# Mutating a minibinder against a bacterial pyridoxamine 5'-phosphate oxidase family protein

The target is a bacterial pyridoxamine 5'-phosphate oxidase family protein.

Target sequence: MMNLENYFTETKGTGIIASANREGEVNTAIFSRPHIAADGTMVFIMGDNRTHANLQANPHASFLFMEAAPGYRGSRFYLTKIAEEENDELVRELCRRCKEVNNPDSMRKRYVVYFYINKQLPLIGTEE

Starting binder: NNAPFELKGMTEKEILDELFRRLMEAAKRGASAEEMVRVYERFLEGLKGLKVSSRLERIAEYQKRDYETGKAAAFYDALKSS

All structures and binding changes here are computed predictions of how each variant meets the target, not measurements.

1. The mutant with S to D at position 82 should bind the target far less avidly than the starting binder, our first reference. The binder's terminal S82 has no stable contact, and aspartate only grazes target N118. Elsewhere, binder R55 loses its packing and salt bridge with target D39, though these changes need not be the cause. The reference stays.

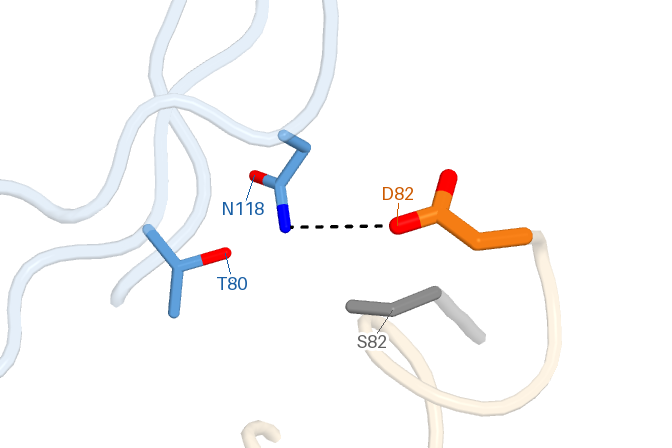
S to D at binder position 82, near target T80 and N118, with the old side chain gray, the new one orange and target residues blue. Only one of the repeated predictions is pictured each time, with dashes for its possible hydrogen bonds; some don't hold up in repeat predictions, and the text doesn't count them.

2. R to K at position 55, in helix 3, leaves the predicted hold on the target much looser. Arginine lies against target A37, D39 and Y114 and forms a salt bridge with D39. Lysine keeps the bridge and Y114 and adds a hydrogen bond to target T41, but loses A37. Binder E12 and R58 also lose some packing. These modest shifts hardly explain so large a drop, and the mutation is discarded.

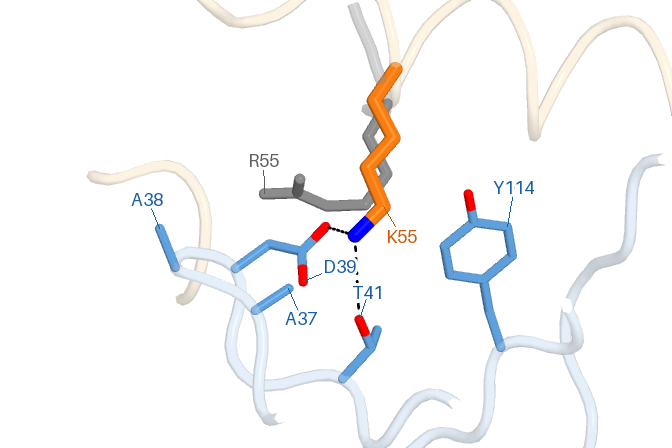
R to K at binder position 55, with target A37, D39, T41 and Y114.

3. Combining F to Y at position 20 with R to K at position 55 is predicted to destabilize the complex greatly. In the reference, F20 in helix 1 rests on target I82 and Y116. The mutant cannot be placed reliably on the target, so there are no new contacts to compare. Since the lysine alone already fares badly, this says little about the tyrosine. Neither is kept.

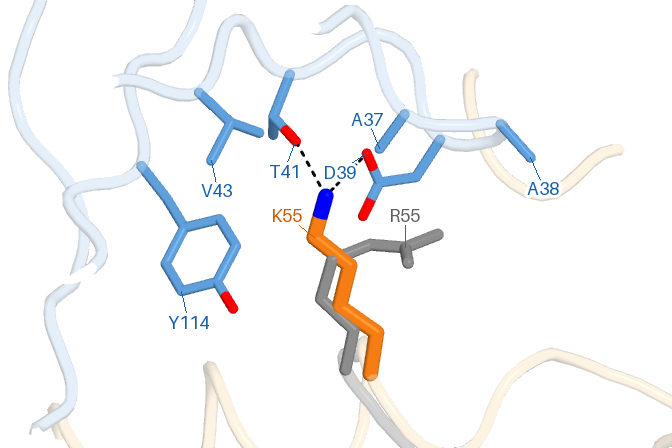
R to K at binder position 55, with target A37, D39, T41, V43 and Y114.

4. The mutant with E to A at position 12 and Y to F at position 67 is classed as affinity-enhancing in the prediction. E12, in helix 1, touches target A38 and D39, putting two negative charges close together. Alanine still touches D39, without the charge. Position 67 makes no stable target contact with either ring. Relief of repulsion is a plausible explanation, but the mutations are not tested separately. Both enter the new reference.

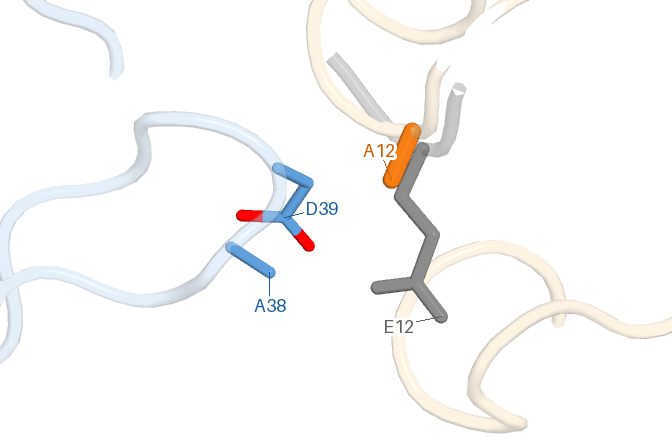
E to A at binder position 12, beside target A38 and D39.

5. With L to K at position 56, the binder is expected to grip the target far worse. L56, in helix 3, sits against target D39, so a positive charge might look attractive here. Yet the mutant has no dependable binding pose. Leucine may supply nonpolar packing, against the target or within the binder, that lysine cannot replace. L56 stays.

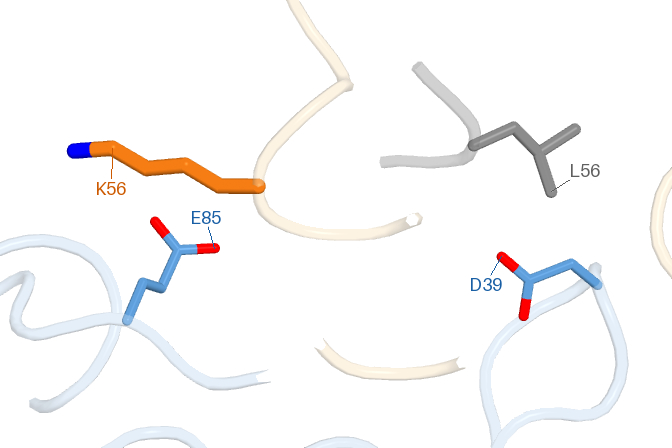
L to K at binder position 56, laid onto the reference's pose, with target D39 and E85.

6. Changing Y to M at position 62 and Q to I at position 63 loosens the modelled hold. In helix 3, Y62 spreads across target I82, A83 and E84, whereas methionine reaches only A83. Isoleucine keeps Q63's contact with target I82, but its side chain cannot make the hydrogen bond to that residue's backbone. Either loss could matter, and both mutations are dropped.

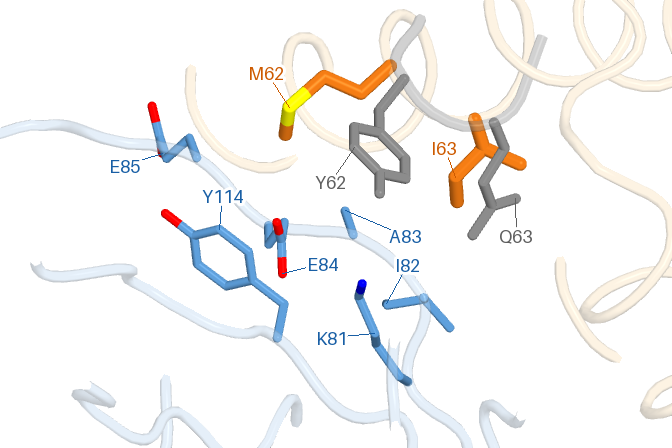
Y to M at binder position 62 and Q to I at position 63, with target K81 through E85 and Y114.

7. The mutant with S to H at position 81 should bind less avidly than the reference. S81, in helix 4, just brushes target H60, and the larger histidine finds no lasting contact. So small a change in contacts does not account for the result. The serine stays.

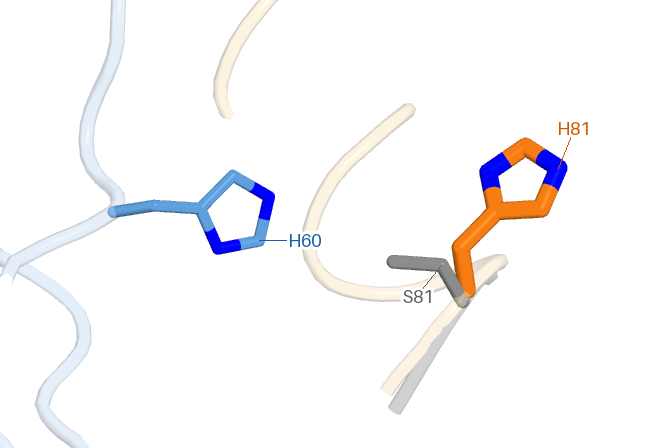
S to H at binder position 81, near target H60.

8. R to K at position 55, now on the reference carrying A12 and F67, leaves the predicted hold about as it was. Lysine again keeps the salt bridge to target D39, packs against D39 and Y114, and hydrogen-bonds to T41, while giving up A37. The contrast with mutant 2 suggests that a mutation's cost can depend on the rest of the binder. With nothing gained, R55 remains.

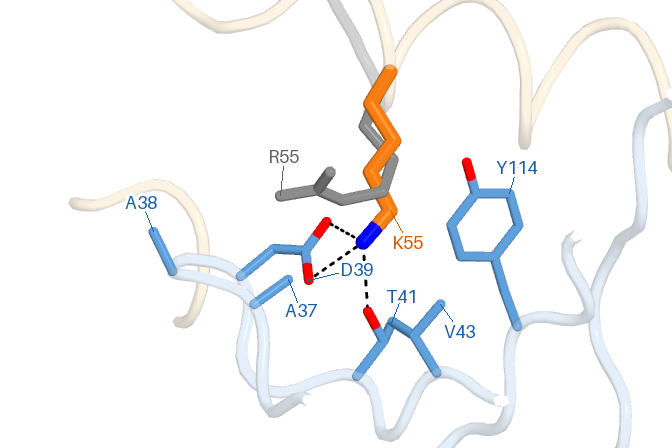
R to K at binder position 55, with target A37, D39, T41, V43 and Y114.

9. F to Y at position 20, together with S to D at position 81, strongly destabilizes the modelled complex. Tyrosine touches target I82 and Y116, as phenylalanine does. Aspartate loses serine's faint contact with target H60, and binder Y62 slips off target A83 and E84. The added hydroxyl or the new charge may disturb how the binder sits, but their effects cannot be separated. Neither is carried forward.

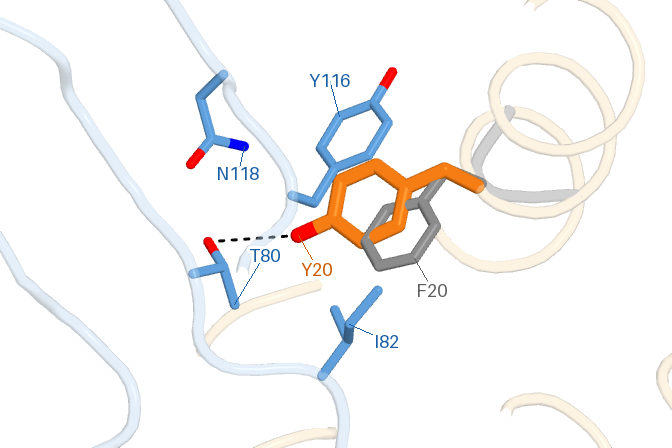
F to Y at binder position 20, with target T80, I82, Y116 and N118.

10. The mutant with A to S at position 12 and K to M at position 13 is predicted to be affinity-reducing. Both helix 1 positions touch target D39 before and after, so the contacts offer no clear explanation. Removing a positive charge near that aspartate could cost some attraction, though serine may also contribute. The reference is unchanged.

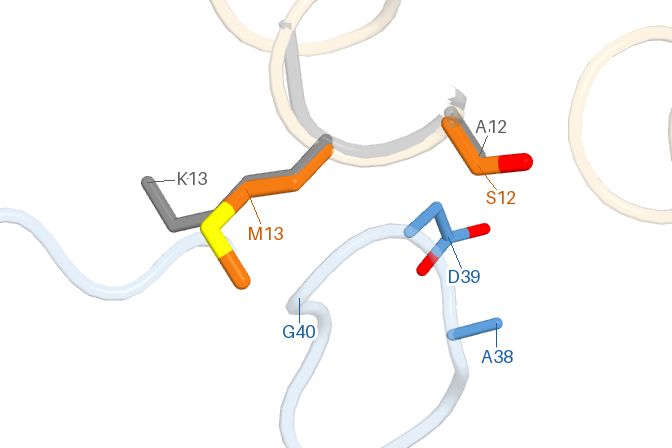
A to S at binder position 12 and K to M at position 13, with target A38, D39 and G40.

11. With Q to E at position 63, the binder should grip the target much worse. Glutamate still touches target I82 but loses the hydrogen bond to its backbone, and binder Y62 loses contact with target E84. Glutamine's amide can donate a hydrogen bond, which neither charged glutamate nor the isoleucine of mutant 6 can do with its side chain. That ability is probably what this spot needs, and Q63 stays.

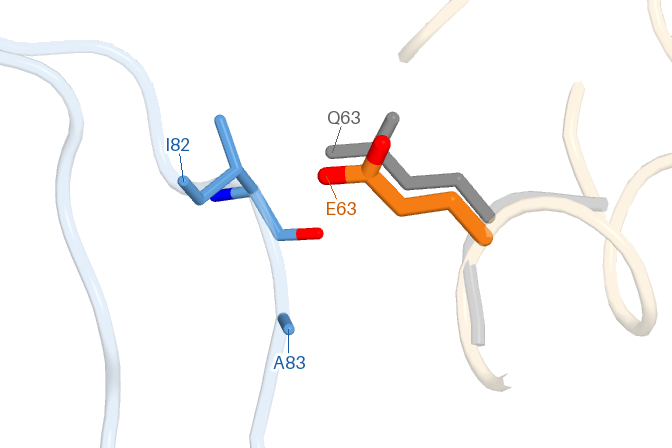
Q to E at binder position 63, beside target I82 and A83.

12. Changing Y to E at position 62 and A to L at position 78 makes the computed hold far looser. In helix 4, leucine packs against target P59, H60 and T80, which alanine only skims. But glutamate gives up all of Y62's contacts with target I82, A83 and E84, and binder Q63 stops packing against I82. Losing the ring, and bringing a negative charge toward E84, may outweigh any benefit from leucine. Both mutations are dropped.

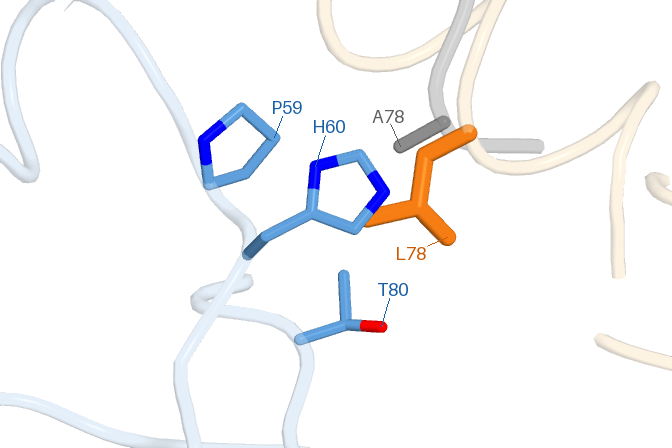
A to L at binder position 78, with target P59, H60 and T80.

13. The mutant with R to L at position 55 should bind about as well as the reference. Leucine lies against target D39 and Y114, losing A37 and the salt bridge. On this reference, then, the bridge appears dispensable. Arginine, lysine and leucine all touch Y114, so that packing may matter more than charge. R55 is retained.

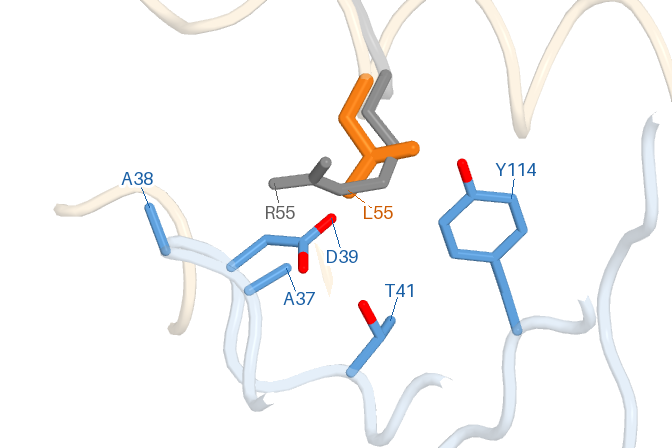
R to L at binder position 55, with target A37, D39, T41 and Y114.

14. L to E at position 16, with L to M at position 56, leaves the predicted hold looser. L16, in helix 1, touches target D39 and Y116. Glutamate touches T41 and Y116 but brings its negative charge close to D39, while methionine preserves L56's contact with D39. New contacts elsewhere, including a hydrogen bond from binder Y62 to target E85, do not rescue the mutant. Repulsion is a likely culprit, though it is not isolated. Both leucines stay.

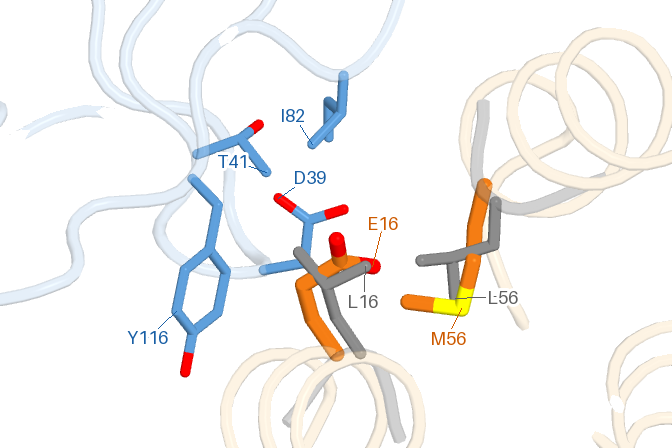
L to E at binder position 16 and L to M at position 56, with target D39, T41, I82 and Y116.

15. A to M at position 12, paired with F to M at position 75, is expected to destabilize the complex. M12 reaches target A38 as well as D39, and M75, in helix 4, touches target T80 just as phenylalanine does. The contacts do not explain the decline, although flexible methionines may fit less snugly than a compact alanine or a rigid ring. Neither is kept.

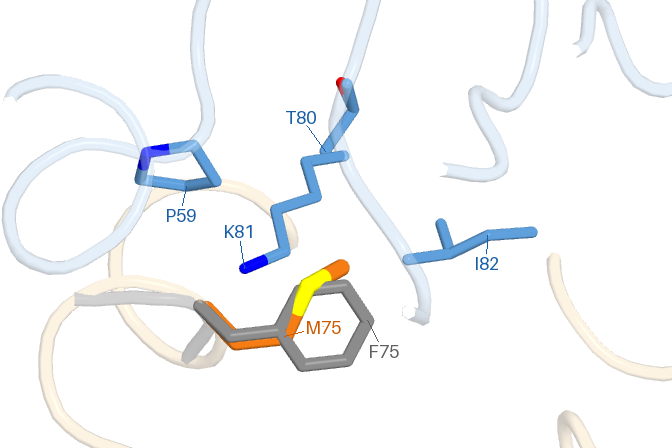
F to M at binder position 75, with target P59, T80, K81 and I82.

16. The mutant with I in place of F at position 20 is predicted to be affinity-enhancing. Isoleucine keeps the contact with target Y116 and gives up I82. Meanwhile, binder L16 gains packing against I82, and binder D17 against Y116. The smaller side chain may let its neighbors in helix 1 settle more closely onto the target. This mutant becomes the reference.

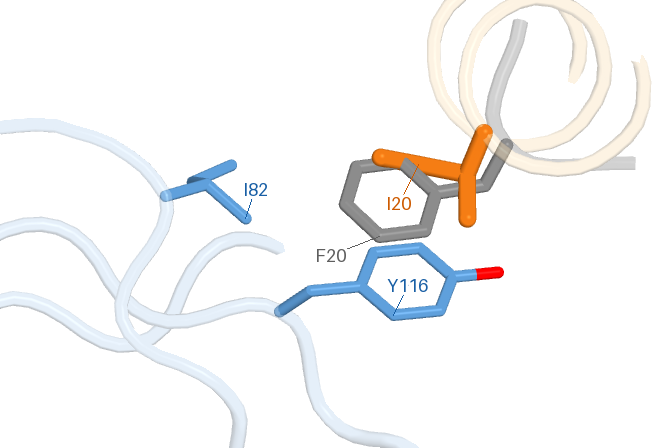
F to I at binder position 20, with target I82 and Y116.

17. With Y to L at position 40, the binder should grip the target better. This helix 2 position has no stable target contact before or after, and the only contact change is that binder Q63 stops packing against target I82, while keeping its backbone hydrogen bond. The contacts do not explain the gain, which may come indirectly from the way the binder's helices fit together. The mutation is carried forward.

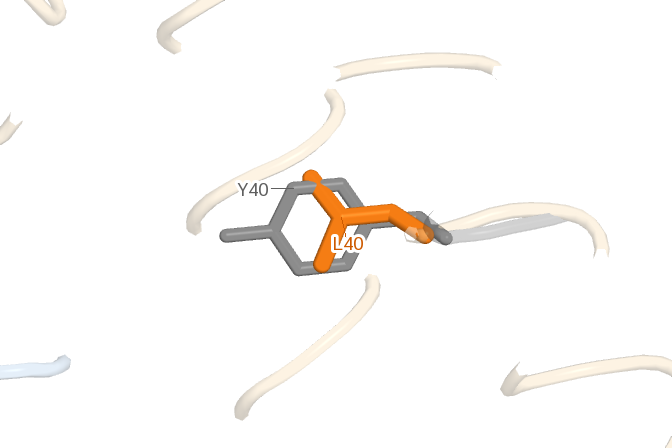
Y to L at binder position 40, with no target residue close enough to be drawn.

The best design overall is mutant 17, which carries E to A at position 12, F to I at position 20, Y to L at position 40 and Y to F at position 67. It has a confidently modelled interface and is predicted to bind far better than the starting binder.

Final binder: NNAPFELKGMTAKEILDELIRRLMEAAKRGASAEEMVRVLERFLEGLKGLKVSSRLERIAEYQKRDFETGKAAAFYDALKSS

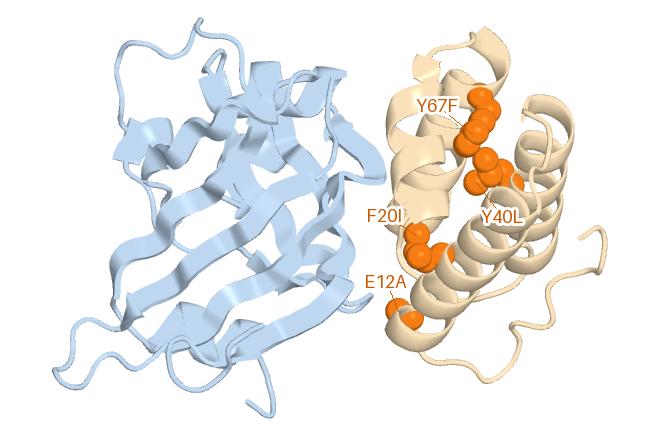
The final complex, with the target pale blue, the binder pale orange and side chains that differ from the start as orange spheres.

What does this target want from a binder? Around target D39, the predictions favor small, uncharged A12, positive K13, and leucines at 16 and 56, although the evidence for 12, 13 and 16 comes from paired mutations. Position 55 is more forgiving once A12 and F67 are present, accepting arginine, lysine or leucine against target Y114. At target Y116, the predictions prefer isoleucine to phenylalanine at position 20, alongside a hydrogen bond from binder D17.

Along target residues 80 to 85, the favored designs keep the broad ring of Y62, which also hydrogen-bonds to target K81, and a hydrogen-bond donor, Q63, for the backbone of target I82. Binder I59 and F75 add nonpolar packing, and binder R58 forms a salt bridge with target E85, though 58 and 59 are never mutated. Away from the interface, leucine is favored over tyrosine at 40.

The predictions argue against acidic side chains near target D39 or at binder positions 62 and 63, lysine at 56, and the substitutions tried at the binder's two terminal serines. They also caution against chasing extra contacts, since several mutants gain some and still fare worse.